Substitutions in a nanobody modelled against SixA

The target was SixA, a phosphohistidine phosphatase from Pseudomonadota. The site was a largely helical surface, bordered by loops and a short stretch of strand. All structures and changes in binding described here were predicted by computation, and none was measured.

Target sequence: MILTIWRHGQAGWAASDRRRELTDRGTDDIGFACPQFHAACEARQLPPPDLILHSPWLRTTQTAGILASAFTHAQLRSHPALQPGSRPPQVDILLESLLSGQDCPRHLLLVSHQPLVSQLVERYLGEPGQVPVLSPGALATLELEAVGPGVGRLLFWAMPPEYETSI

Starting nanobody, the first working design: QVQLQESGGGLVQAGGSLRLSCAASGSTISISLVTWYRQAPGKQREWVATMTPNGGTNYASSVEGRFTLSRDNAKNTVYLQMNSLKPEDTAVYYCNLWHRGVKYWGQGTQVTVSS

This is the structural model for those sequences.
């Protein structure tokens, strides 16, 4: 399974954290990321995302919505395991249920928050330092054949503004 | 070429209702992220409501319970039903659409709520 972990774009301030929306820069970063991410997947012969899961918070919903408008064959759903305060074991349960089900995606894209996004990258790679701490709008794409610490392989990571791929 | 046309704005008394329409051409609204924003004179643009490609809806706290998004795929149109309108809802309402990773804006429709 290909797994992409994506931090929501730059978000503004709001009295309620749940209702903080993306800034214009945040939306433009994600819009620019769409063709760059598509090209990065094509260059590596990776399938496009076919399932996009996102935190139900506004900023992650907006980020996932922009991505889904570009990857139109992907299903789009929210999931509580991706919300602020969630921890890596809750995401393990989610991934295990997908791998054991009839609807295992070829390329799963997760849209979530710090610290969870960087914790997941480090967990599945098994060591820190392969990917920088994910800035707003940044992503890492992994190959994951099982769920557990250190069982994944880094394919690339990218961040705004250029979204050039790195290993 | 994607184009957006907002309609349904106008003058209404407080407590009244309006339905705004965002009709798209050159796109498929059912695979798009559609957002309503509003801007009152001298204020920053404010997010109002968002419909995701899967039909999910989210609302600003200032309009939740009064405004409702809906979509008619056959007409390629998203609607914003605005009930229990207040003078503070007075603004130009803009439709924003993300279609295939590209952003589009309508020209806006004026909503004026008199006391």
């Amino acid at each position: 399974m290909i797994l992409t972990i994506w931090r929501h774009g730059q978000a503004g301030w709001a009295a309620s954290d749940r209702r903080r929306e993306l800034t214009d820069r945040g939306t433009d970063d994600i819009g620019f990321a769409c063709p760059q991410f598509h090209a990065a997947c094509e260059a590596r012969q990776l399938p496009p995302p076919d399932l996009i899961l996102h935190s139900p918070w506004l900023r992650t919903t907006q980020t996932a919505g922009i991505l889904a408008s570009a990857f139109t064959h992907a299903q789009l759903r929210s999931h509580p395991a991706l919300q602020p305060g969630s921890r890596p074991p809750q995401v393990d349960i989610l991934l295990e249920s997908l791998l054991s089900g009839q609807d295992c995606p070829r390329h799963l894209l997760l849209v979530s928050h710090q610290p969870l996004v960087s914790q997941l990258v480090e967990r599945y790679l098994g060591e820190p330092g392969q990917v920088p701490v994910l800035s707003p709008g940044a992503l890492a794409t992994l190959e994951l054949e099982a769920v557990g610490p250190g069982v994944g392989r880094l394919l690339f990571w990218a961040m705004p503004p250029e979204y050039e791929t790195s290993i | 070429q994607v184009q957006l046309q907002e309609s349904g704005g106008g003058l209404v008394q407080a407590g009244g209702s309006l339905r705004l329409s965002c009709a798209a051409s050159g796109s498929t609204i059912s695979i798009s992220l559609v957002t309503w924003y509003r801007q009152a004179p001298g204020k920053q643009r404010e997010w109002v409501a968002t419909m995701t490609p899967n039909g999910g809806t989210n609302y600003a706290s200032s309009v939740e319970g009064r405004f409702t998004l809906s979509r008619d795929n056959a007409k390629n149109t998203v609607y914003l039903q605005m009930n229990s309108l207040k003078p503070e809802d007075t603004a130009v309402y803009y439709c924003n659409l993300w279609h295939r990773g590209v952003k589009y804006w309508g020209q806006g429709t004026q909503v004026t709520v008199s006391s």

Numbering was sequential along each chain, not by an antibody scheme. At the start, the nanobody's CDR1 and CDR2 lay against target Gly65, Ala68, Thr72 and Leu76, while CDR3 reached Thr27, Asp28, Gly31, Ile66 and Ser69. Its framework met target Arg19, Asp24 and Leu58. All substitutions were in the nanobody.

1. S32H+P53S+K103H ranked far worse, and the nanobody adopted a different pose. Ser32 (CDR1) had grazed target Ser69, Pro53 (CDR2) had rested on target Ala68 and Leu76, and Lys103 (CDR3) had formed a salt bridge with target Asp28. None of the replacements held a steady contact. Losing both nonpolar packing and a charge pair plausibly contributed.

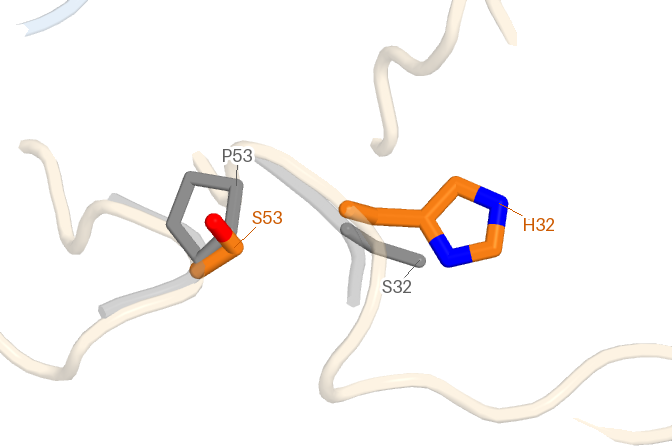
P53S and S32H, with the old binder laid onto the new pose and no target residue near enough to draw (in close-ups, old side chains are gray, new ones orange and target residues blue). Each close-up shows one of several predicted models, with close polar atoms joined by dashes; the discussion ignores those that don't recur across predictions.

2. With L33G+T50V+R100S, computed binding fell sharply, and no reliable pose emerged. Leu33 (CDR1) had packed against target Gly65, Thr50 (CDR2) had lacked a stable contact, and Arg100 (CDR3) had shared a backbone hydrogen bond with target Ser69. Removing the leucine side chain may have left a cavity, although the three effects could not be separated.

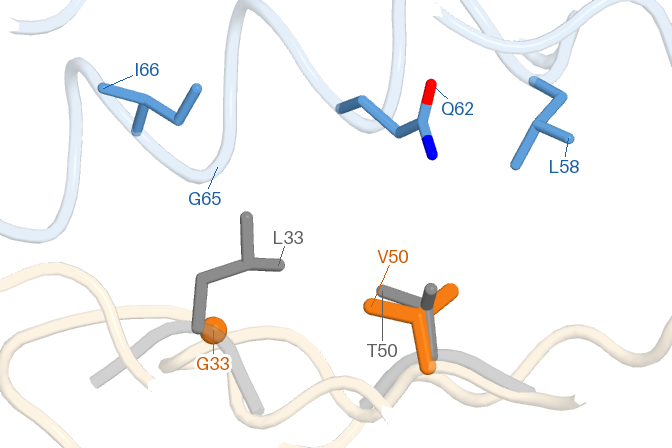
L33G and T50V, laid onto the earlier pose, with target Leu58, Gln62, Gly65 and Ile66.

3. L33H alone came out far behind in the prediction, with no dependable pose. Target Gly65, having no side chain, leaves the helix surface open for an aliphatic group such as leucine. A rigid, polar imidazole probably fitted there poorly.

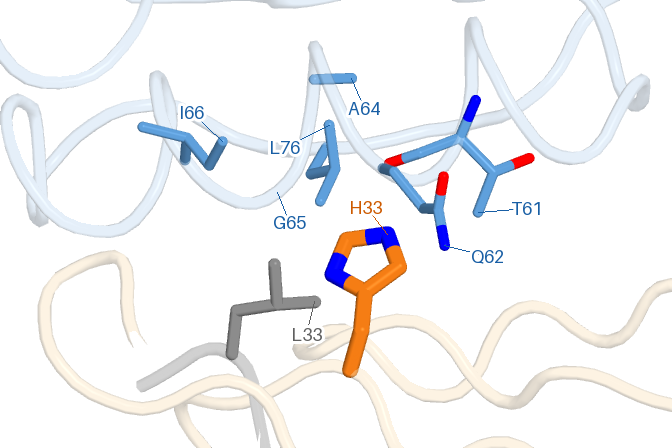
L33H with target Thr61, Gln62, Gly65 and Ile66.

4. T52Q was expected to reduce affinity greatly. Thr52 (CDR2) had only brushed target Thr61 and Leu76, whereas glutamine packed on Thr61 and hydrogen-bonded to its backbone. These added contacts did not explain the loss, though the longer polar chain may have been costly to bury.

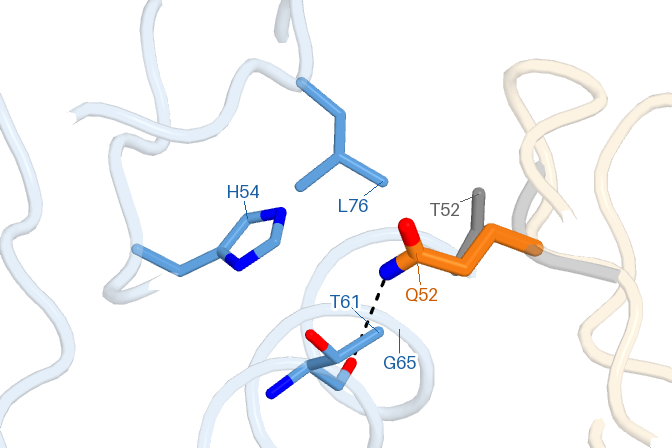
T52Q with target His54, Thr61, Gly65 and Leu76.

5. K103R ranked worse. Arginine kept the salt bridge that lysine had made with target Asp28, so the contacts offered no explanation. Positive charge alone was evidently insufficient, and the broader guanidinium group may have suited the space less well.

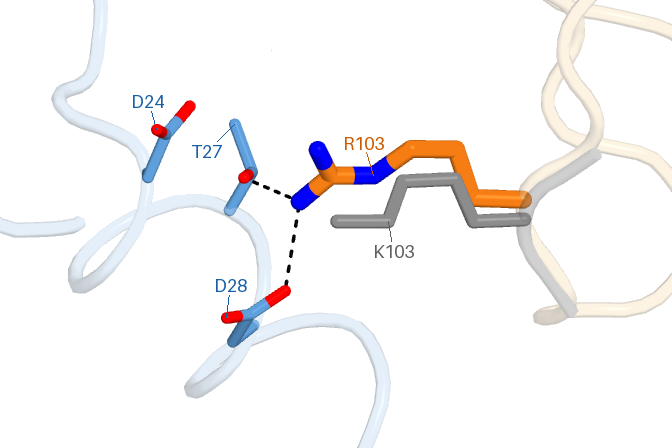
K103R with target Asp24, Thr27 and Asp28.

6. Computed binding went down with N58D+R100G. Asn58 (CDR2) had lightly touched target Pro56 and Thr61, and aspartate instead formed a salt bridge with target Arg19. Gly100 retained the backbone hydrogen bond to target Ser69. Nanobody Glu64 had already been paired with Arg19, so a second carboxylate may have added little.

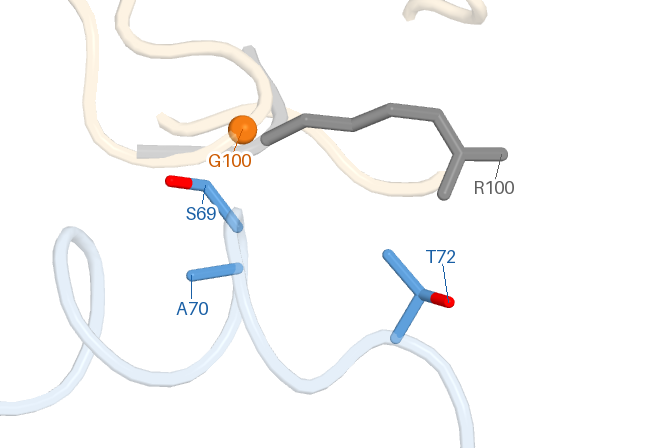
R100G with target Ser69, Ala70 and Thr72.

7. L33E ranked far worse and could not be placed with confidence. Glutamate would put a charge where leucine had covered target Gly65, probably shedding water without compensation. Like histidine, it pointed to a need for nonpolar packing here.

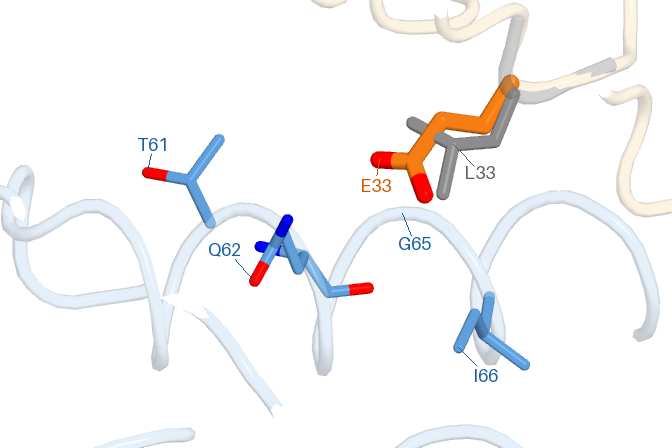
L33E, laid onto the earlier pose, with target Thr61, Gln62, Gly65 and Ile66.

8. P53Y+W98H+K103A came out far behind in the prediction, leaving the pose uncertain. Trp98 (CDR3) had spanned target Thr27, Gly31 and Ile66, a surface too broad for histidine to cover fully. Alanine could not pair with target Asp28, and tyrosine was much bulkier than the proline against target Ala68 and Leu76. Any of these could have been responsible.

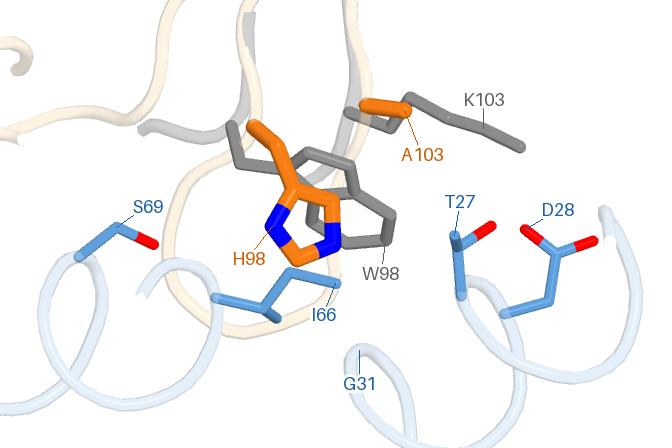
W98H and K103A, laid onto the earlier pose, with target Thr27, Asp28, Gly31, Ile66 and Ser69.

9. For S32E+N54G, computed binding dropped steeply and no trustworthy pose was found. Asn54 (CDR2) had packed on target Leu76 and hydrogen-bonded to its backbone. Glycine would forfeit that packing and loosen the loop, while glutamate would add bulk and charge beside target Ser69. Neither was tested alone.

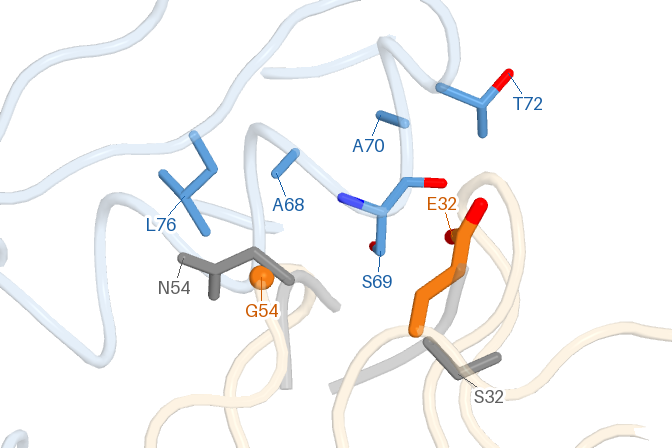
N54G and S32E, laid onto the earlier pose, with target Ala68, Ser69, Thr72 and Leu76.

10. I31F+T52V ranked about the same as the working design and was not retained. Phenylalanine lay on target Thr72, as Ile31 (CDR1) had. Val52 packed on target Leu76, which threonine had only skimmed. Valine's threonine-like size may explain why it was tolerated where glutamine was not.

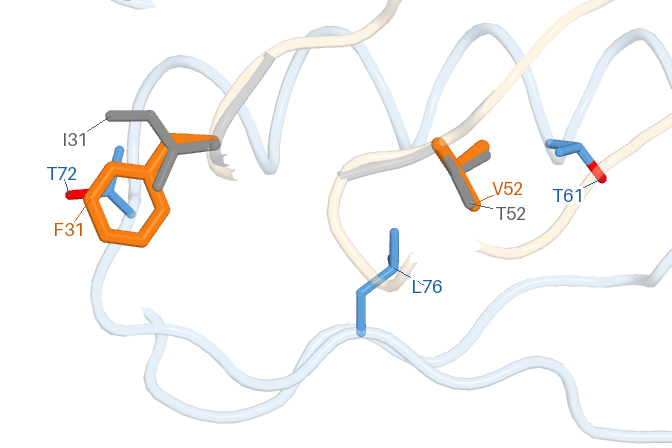
I31F and T52V with target Thr61, Thr72 and Leu76.

11. I31L+N54D came out ahead in the prediction and became the working design. Leucine preserved the contact with target Thr72. Asp54 still packed on target Leu76 but lost asparagine's hydrogen bond, which therefore seemed dispensable. The negative charge might have complemented nearby target Arg77, but no salt bridge appeared, and the source of the gain was unresolved.

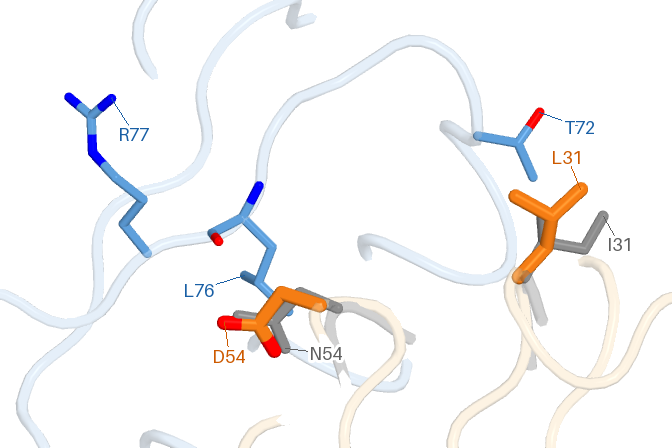
I31L and N54D with target Thr72, Leu76 and Arg77.

12. P53F+K103Y was expected to weaken affinity severely, and gave no convincing pose. Pro53 had lain against target Leu76, where a phenyl ring may have been too large. Tyrosine could not replace the salt bridge from Lys103 to target Asp28. Because position 53 never changed without position 103, proline's own importance remained uncertain.

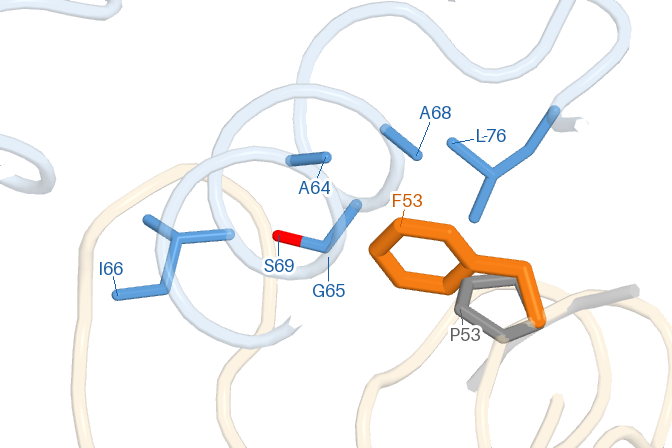
P53F, laid onto the earlier pose, with target Gly65, Ala68, Ser69 and Leu76.

13. Computed binding went up with H99Y, which was carried forward. Histidine and tyrosine at this CDR3 position both made only marginal contact with target Ser69, so the interface did not account for the gain. Tyrosine may have supported the loop's conformation.

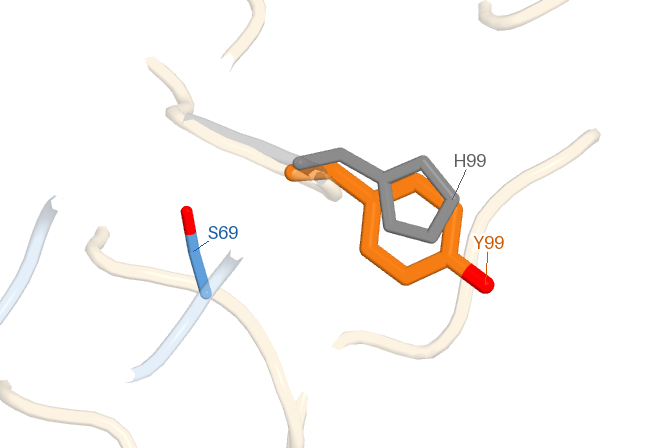
H99Y with target Ser69.

14. L31F left computed binding essentially unchanged, and leucine was kept. Both side chains packed on target Thr72, again suggesting that this position accepted several hydrophobic shapes without rewarding extra bulk.

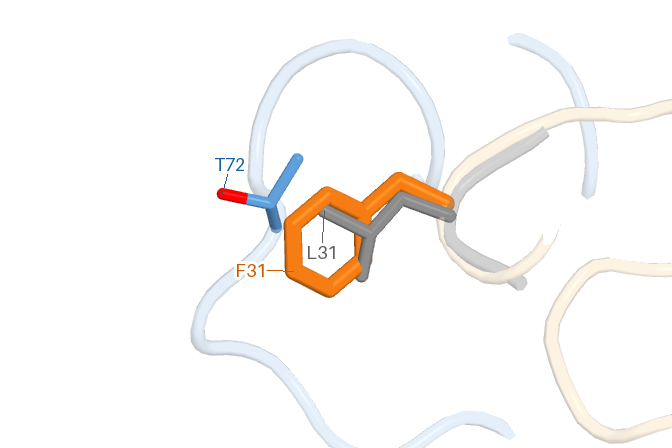
L31F with target Thr72.

15. V34I+N58L+R100G ranked better and became the working design. In CDR1, neither Val34 nor Ile34 contacted the target steadily. Nanobody Leu58 packed against target Leu58 and Thr61, replacing asparagine's faint contacts, and framework Trp47 gained packing on target Arg19. Gly100 kept the backbone bond to target Ser69. As R100G had also occurred in design 6, nonpolar coverage from position 58 was a plausible, though not isolated, cause.

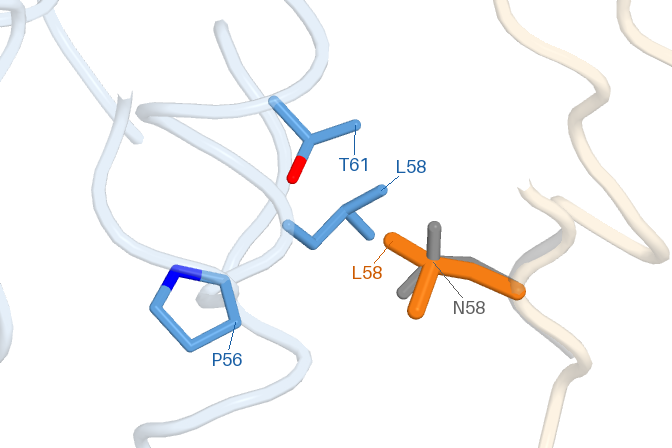
N58L with target Pro56, Leu58 and Thr61.

The best design overall was design 15, carrying I31L+V34I+N54D+N58L+H99Y+R100G. It ranked far better than the start, and its interface was predicted with confidence.

Final sequence: QVQLQESGGGLVQAGGSLRLSCAASGSTISLSLITWYRQAPGKQREWVATMTPDGGTLYASSVEGRFTLSRDNAKNTVYLQMNSLKPEDTAVYYCNLWYGGVKYWGQGTQVTVSS

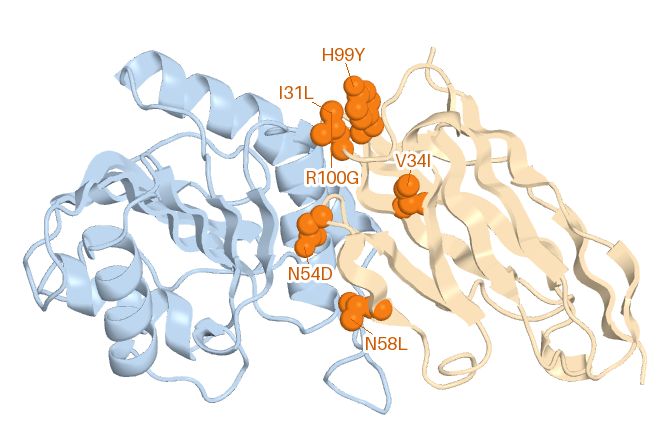
The whole final complex, with the target pale blue, the binder pale orange and side chains that differ from the start as orange spheres.

The predictions favored nonpolar coverage of the target's helices: nanobody Leu33 on Gln62 and Gly65, Trp98 on Thr27, Gly31 and Ile66, and probably Leu58 on Leu58 and Thr61. Nanobody position 31 accepted varied hydrophobic residues against Thr72, while compact Pro53 and Asp54 covered Leu76. Tyrosine was preferred to histidine at position 99.

The favored polar anchors were nanobody Lys103 with target Asp28, and the backbones of Gly100 and Gly101 with target Ser69. Nanobody Tyr59 and Glu64 held target Arg19 and Tyr37 bonded to target Glu21, although these residues were never varied. The predictions argued against polar or charged residues at nanobody position 33, glutamine at 52, replacement of Lys103 and, less certainly, aromatic rings at 53. An added hydrogen bond or salt bridge did not by itself ensure better computed binding.